An isoleucine in a loop of the target sits at the centre of this site, with several binder side chains gathered around it. The target is an Inhibitor I9 domain-containing protein from Leotiomycetes, and the binder is a nanobody.

Target sequence: MPEFIVAVKSGLSEEEYSKAQTHAKEKGGRIVSAFDRTGIMPGFVVDFPADSVSTLESGPHVESVEPNGEMRKQ

Starting nanobody: QVQLQESGGGLVQPGGSLRLSCTASESDPNLQYRGWYRQISGKERELVARIRVKNGRTDYSDSVKGRFTITRDNTKNTVYLQMNSLKRGDTAVYYCNAAFLYGREVDLIWGQGTQVTVSS

Folding the sequences together gives this model.
Amino acid sequence: MPEFIVAVKSGLSEEEYSKAQTHAKEKGGRIVSAFDRTGIMPGFVVDFPADSVSTLESGPHVESVEPNGEMRKQ
Amino acid sequence: QVQLQESGGGLVQPGGSLRLSCTASESDPNLQYRGWYRQISGKERELVARIRVKNGRTDYSDSVKGRFTITRDNTKNTVYLQMNSLKRGDTAVYYCNAAFLYGREVDLIWGQGTQVTVSS
């Protein structure tokens, strides 16, 4: 399953930050890693179906969703 | 390995302006963000401004919105922080910063810091 980088808004509270991750999980994603909420690159990496990226993009506080590196598929 | 070199700090009167520069020694395809933090004496480092490498989108802390502008020149691997309408509360050491994503981990690098002092 491809990985995506989900970037979120800076300055989020802990509750807001958790809501973004919870939304991805509730829609069938698996959080692979999460970044520092207060840092320059708040967000997380999630396994998610490639044809459903718009679901991630519509999550709360999400600014962008991009493929994580070369997630090769034959 | 990427190294960051800052310049442009100094002493300025309230209401004045300064422009900070931060040049990266090389490009790196894993680079995600360039930005500026500051450390006010007695406080933790705080993010001031960031620019997303891929699309140029910028974000600012509430304390500097409307006064500070981050820009970039990709041909020189350089980001700038234009600081206008400076206040005494902006006195700090300013650090440029870059964030890389290697696999699933964020790696941060920092410049050496440049002092900005706002005083009459």

Numbering runs sequentially along each chain, not by an antibody scheme. That isoleucine is target I40, initially surrounded by binder Y33, Y37, L47 and R50. The binder's CDR2 loop faces target E63 and E66, while CDR3 lies across target I5, F35 and M41 and reaches E3.

All structures and effects here come from computer prediction, not from measurement. Each candidate is made from and compared with the reference, the best design so far, and its mutations carry forward only if it becomes the new reference.

## Candidate 1: R50S, L101A

R50S with L101A gives a poorer predicted binder than the start. In CDR2, R50 packs against target I40, hydrogen-bonds to its backbone and forms a salt bridge with E63. In CDR3, L101 rests on target I5, F35 and M41. Both replacements are probably too short to do the same work, but the modelled complex is too uncertain to confirm this.

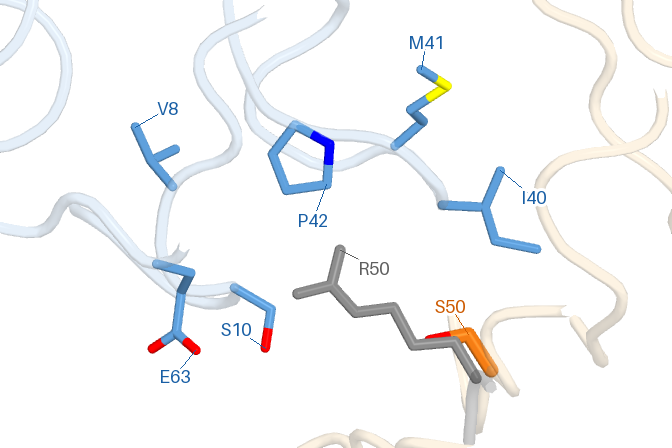
R50S, with the old side chain gray, the new one orange, and target residues including I40 and E63 blue. In every panel, a dashed line is a polar contact in that particular model; a bond that most other predictions lack is treated as absent in the text.

## Candidate 2: Y33F, L101Y

With Y33F and L101Y, the nanobody is a far poorer predicted binder. Y33, in CDR1, lies against target I40 and M41, and phenylalanine removes only its hydroxyl. Tyrosine at 101 brings a large, polar-tipped ring to a hydrophobic patch. Crowding there is plausible, though no reliable pose emerges and either mutation could be responsible.

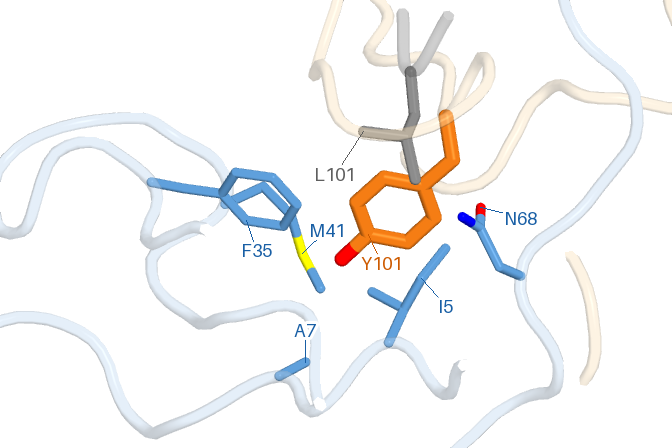
L101Y beside target I5, F35 and M41.

## Candidate 3: G35I

G35I alone makes a much poorer predicted binder. This CDR1 glycine only grazes target I40, and the mutant cannot be placed with confidence. The likely explanation is that glycine leaves room for the target loop, which a branched side chain would obstruct.

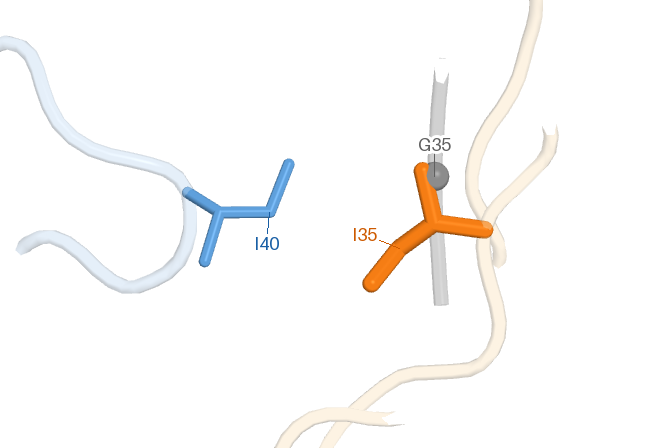
G35I next to target I40.

## Candidate 4: R57S

The R57S candidate is about as good a predicted binder as the reference, which stays in place. R57 in CDR2 packs against target E63 and forms a salt bridge with it, whereas serine makes no lasting contact. That charge pair appears to add little, as is common for salt bridges open to water.

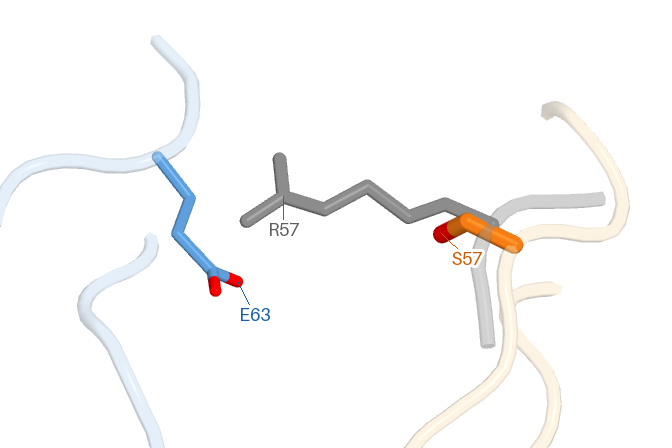
R57S and target E63.

## Candidate 5: R52H

R52H yields a poorer predicted binder. The CDR2 arginine hydrogen-bonds to target S64 and forms a salt bridge with E66, but histidine only just reaches E66. Being shorter and mostly neutral, it is presumably a weaker partner for this acidic strand.

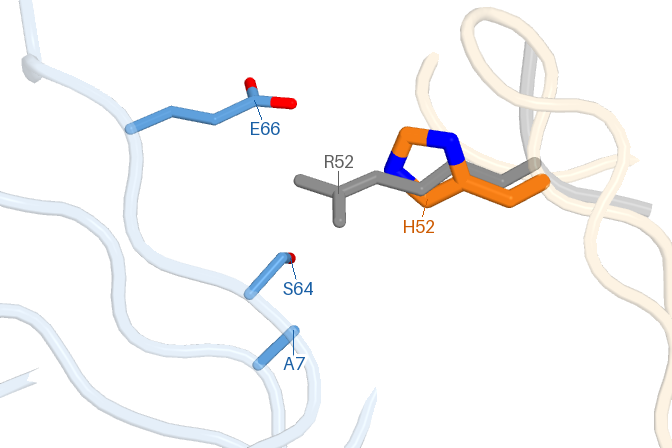
R52H near target A7, S64 and E66.

## Candidate 6: R52H, L101F

Pairing R52H with L101F produces a far poorer predicted binder. There is no dependable pose to show what becomes of the links from R52 to target S64 and E66, or from L101 to target I5, F35 and M41. The drop exceeds that of R52H alone, suggesting that a rigid ring fits position 101 less well than leucine.

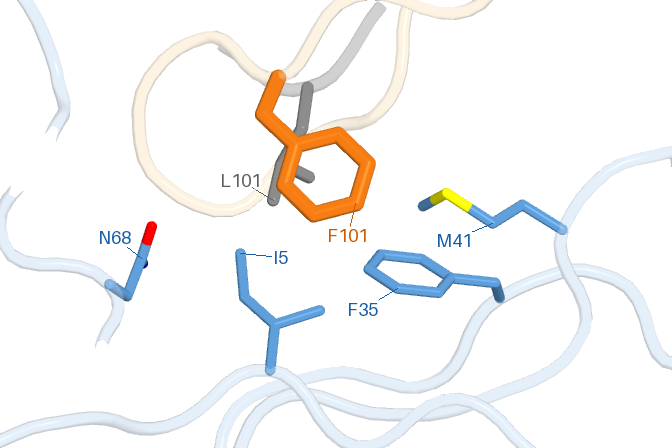
L101F among target I5, F35, M41 and N68.

## Candidate 7: Q32A, R52N

The candidate carrying Q32A and R52N is a much poorer predicted binder. Alanine trims a CDR1 side chain that leans on target M41, and asparagine removes the charge that pairs with target E66. Both losses could matter, but the new contacts are unresolved.

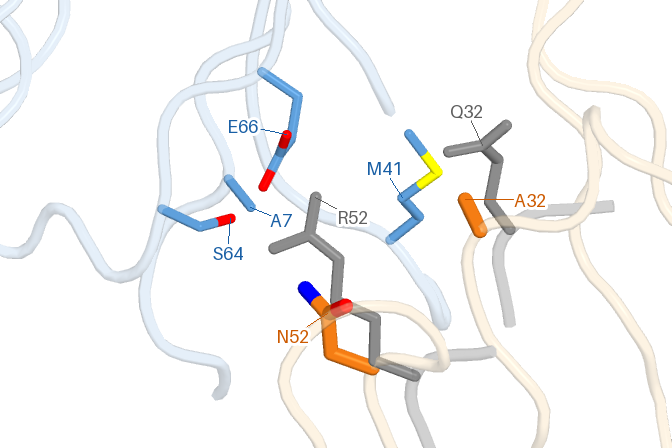
R52N and Q32A with target M41, S64 and E66.

## Candidate 8: N97I, R104M

N97I and R104M, both in CDR3, make a far poorer predicted binder. N97 only brushes target I40. R104 forms a salt bridge with target E3, lies against V32 and makes a backbone hydrogen bond to S33. Methionine offers a flexible chain but no charge for E3, one possible cause in a model that settles on no clear pose.

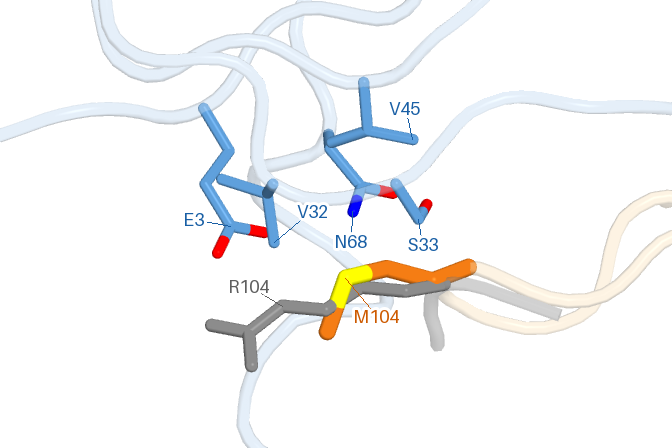
R104M near target E3, V32, S33 and V45.

## Candidate 9: R34M, R50K

R34M with R50K gives a better predicted binder, and both mutations enter the reference. K50 keeps the packing and backbone hydrogen bond with target I40, and trades the E63 salt bridge for a hydrogen bond to target S10. Position 34 in CDR1 scarcely meets I40 before or after.

Elsewhere, binder N97 now packs against I40, binder L47 no longer does, and R52 loses its hydrogen bond to target S64. Lysine may let the target loop settle more favorably, but the credit cannot be divided between the two mutations.

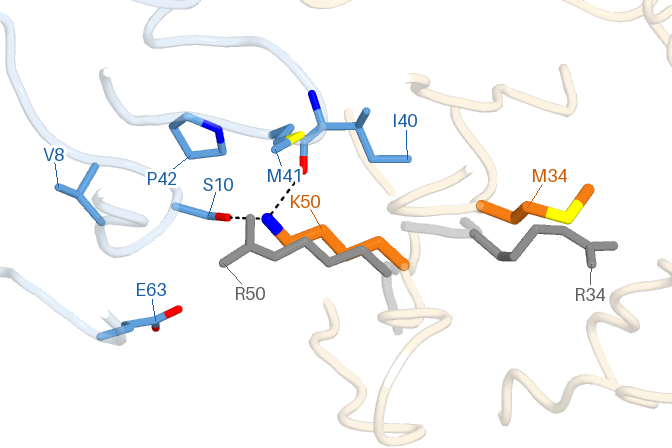
R50K and R34M with target S10, I40 and E63.

## Candidate 10: M34L, R104Y

Against the new reference, M34L plus R104Y is a far poorer predicted binder. L34 remains at the fringe of target I40. Y104 preserves the backbone bond to target S33 and packs against E3, V32 and V45, but a hydrogen bond replaces the salt bridge to E3. The extra packing may not repay the lost charge, although M34L could also contribute.

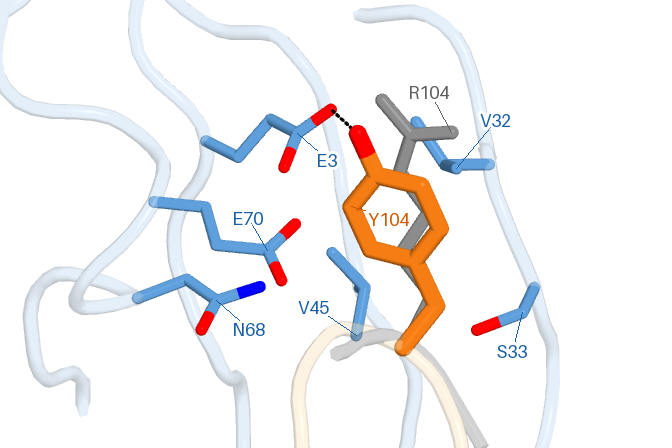
R104Y beside target E3, V32, S33 and V45.

## Candidate 11: K50D, L101M

Combining K50D and L101M leaves a much poorer predicted binder. Aspartate cannot donate the hydrogen bonds that K50 gives to target S10 and the I40 backbone, and it may repel target E63. Methionine keeps position 101 hydrophobic but changes its shape. Without a trustworthy pose, the charge reversal is only a suspect.

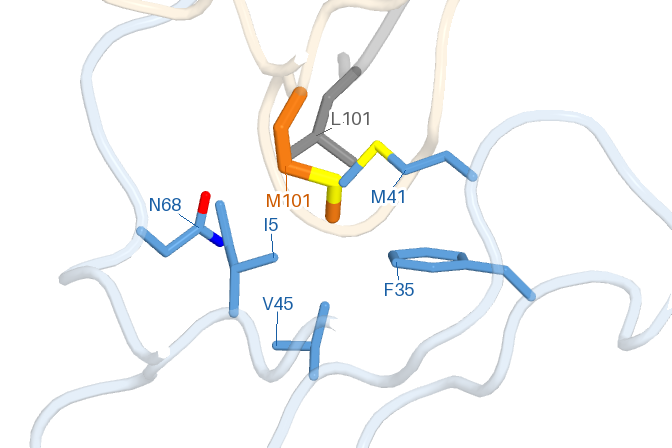
L101M among target I5, F35, M41 and V45.

## Candidate 12: N30D, A99M

N30D and A99M together result in a far poorer predicted binder. N30 in CDR1 has no persistent target contact, and A99 in CDR3 lightly touches target I40 and M41. A long methionine might crowd that loop, but the candidate's placement is uncertain and the added negative charge may also matter.

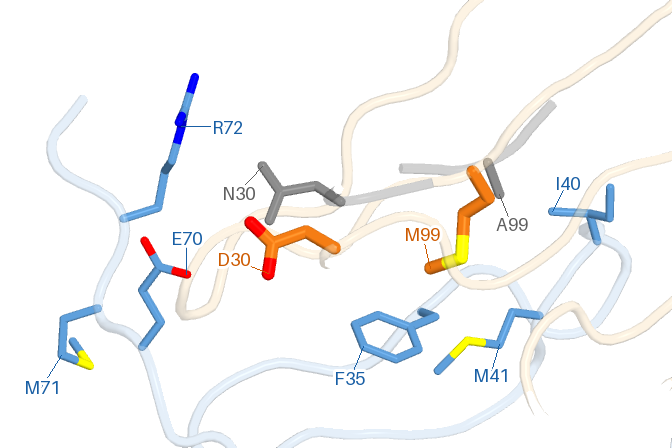
A99M and N30D with target F35, I40, M41 and R72.

## Candidate 13: R104L, V106Y

After R104L and V106Y, the design is a much poorer predicted binder. Leucine cannot replace the salt bridge from R104 to target E3. In the same CDR3 loop, a bulky tyrosine replaces the compact valine lying on target F35 and M41. Lost charge and crowding are both possible, with no firm pose to distinguish them.

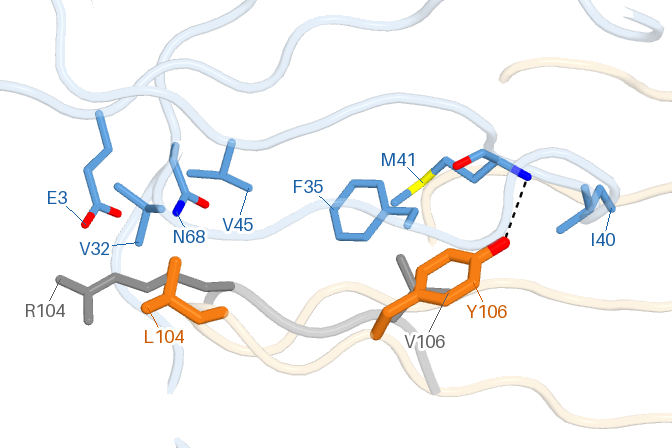
R104L and V106Y near target E3, V32, F35 and M41.

## Candidate 14: V106L, L108D

The V106L and L108D pair makes a poorer predicted binder. L106 still packs against target F35 and M41, while position 108, further along CDR3, loses its faint contact with target I40. Aspartate may be unwelcome near that hydrophobic residue and the acidic target D36, though its effect is not isolated.

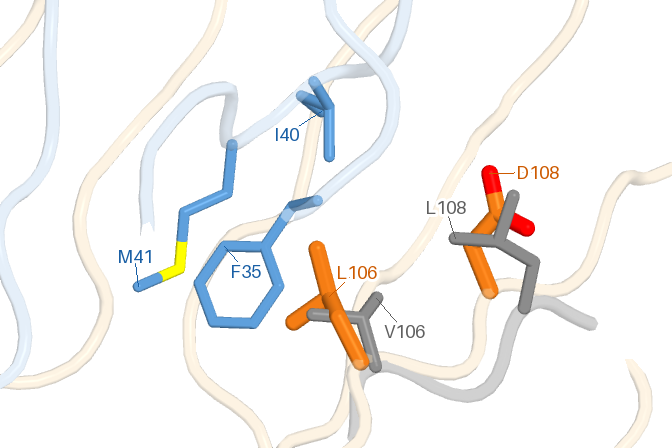
V106L and L108D beside target F35, I40 and M41.

## Candidate 15: L108Y

L108Y on its own produces a better predicted binder and joins R34M and R50K in the reference. Where leucine hardly reaches target I40, tyrosine packs against target D36, G39 and I40. Binder Y37, in the framework, gains a hydrogen bond to the backbone of target T38, while binder K54 loses its packing on target E66. The broad ring probably helps by covering more of the loop, especially at G39, where no side chain shields the backbone.

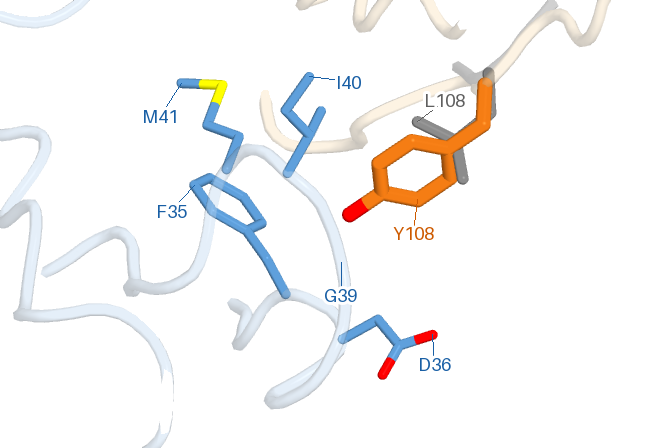
L108Y with target D36, G39 and I40.

## Candidate 16: V106P, Y108H

V106P with Y108H is a far poorer predicted binder. Proline retains the contact with target F35, but histidine reduces the packing at 108 to a glancing touch on target I40. Binder Y37 loses its bond to target T38, and binder L47, R52 and K54 regain earlier contacts without rescuing the design. The smaller ring seems to uncover the target loop, and proline may also strain CDR3.

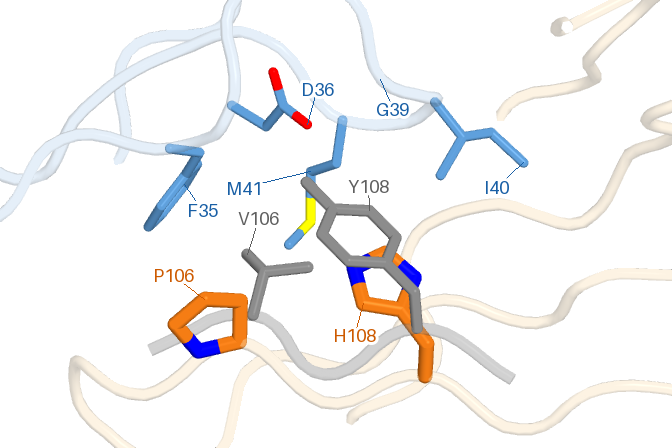
Y108H and V106P near target F35, D36, G39 and I40.

## Candidate 17: Y33I, E105F

Introducing Y33I and E105F gives a poorer predicted binder. I33 still lies against target I40 and M41. In CDR3, E105 skims target S33, and F105 finds no stable partner. Binder R57 gains a hydrogen bond to the target E63 backbone, and binder A99 gains packing on M41. These contacts do not explain the decline.

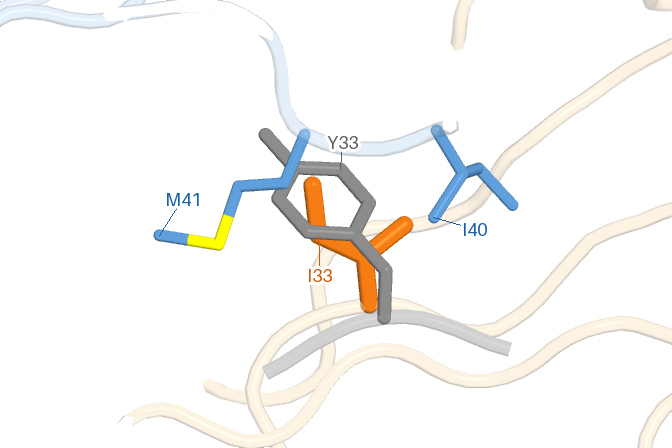
Y33I beside target I40 and M41.

## Candidate 18: Y33S

With Y33S alone, the nanobody is a poorer predicted binder. Serine packs against target I40 and hydrogen-bonds to its backbone, but gives up the tyrosine's contact with M41. Binder A99 now meets both residues, yet K50 loses its bond to the I40 backbone and Y108 loses target G39. The ring at 33 may both cover M41 and hold the loop in position for its other partners.

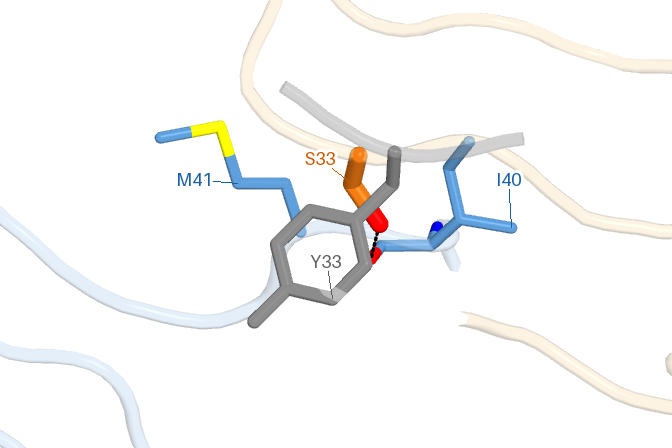
Y33S with target I40 and M41.

## Candidate 19: R104F

R104F makes a poorer predicted binder. Phenylalanine packs against target V32, S33 and V45 and keeps the backbone hydrogen bond to S33, but the arginine's packing and salt bridge with E3 disappear. Binder Y108 also slips off target G39. Since the hydrophobic contacts at 104 survive, this single mutation points to the pairing with E3 as arginine's advantage.

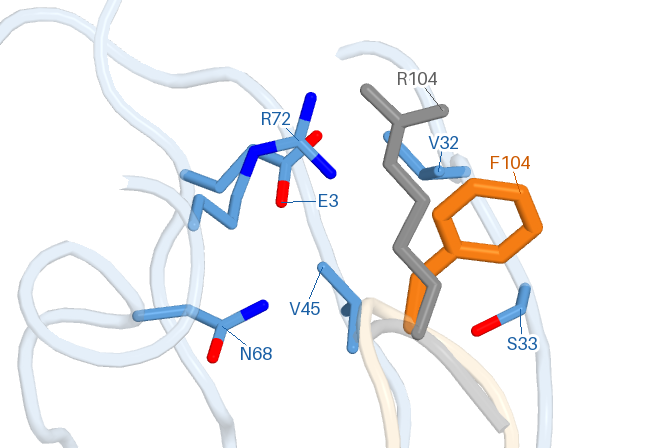
R104F near target E3, V32, S33 and V45.

## The final design

Candidate 15, carrying R34M, R50K and L108Y, is the best overall. It is a far better predicted binder than the start, with an interface modelled at moderate confidence.

Final sequence: QVQLQESGGGLVQPGGSLRLSCTASESDPNLQYMGWYRQISGKERELVAKIRVKNGRTDYSDSVKGRFTITRDNTKNTVYLQMNSLKRGDTAVYYCNAAFLYGREVDYIWGQGTQVTVSS

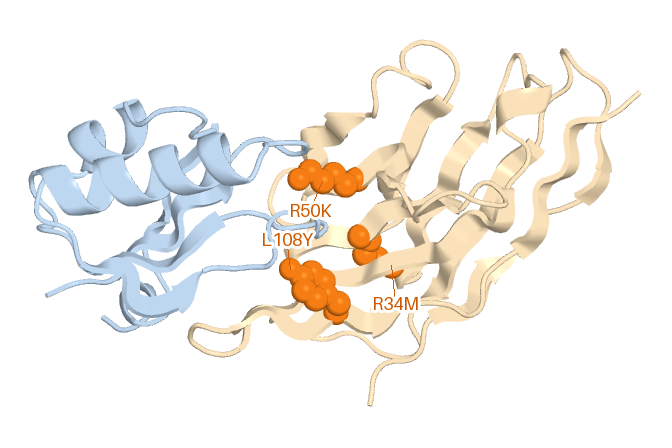
The whole final complex, with the target pale blue, the binder pale orange and the side chains changed by R34M, R50K and L108Y as orange spheres.

## What this target wants

The predictions favor a binder that encloses the target's I40 loop and hydrogen-bonds to its backbone. Tyrosines at binder 33 and 108 supply broad packing surfaces. Y37, never varied here, bonds to the backbone of target T38 and I40. Lysine at 50, favored together with methionine at 34, donates hydrogen bonds to target S10 and I40. Binder positions 35 and 99 appear best kept small, with direct evidence only for glycine at 35.

Next to the loop, the favored design covers target F35 with the aliphatic L101 and V106, with L101 also reaching I5. Around this hydrophobic centre, the predictions prefer arginine at 104 for target E3 and at 52 for target E66, whereas salt bridges to E63 look dispensable.

They argue against removing either arginine, shrinking the rings at 33 and 108, or adding bulk at 35. On the less direct evidence of paired mutations, they also disfavor acidic side chains at 50 or 108 and aromatic rings at 101.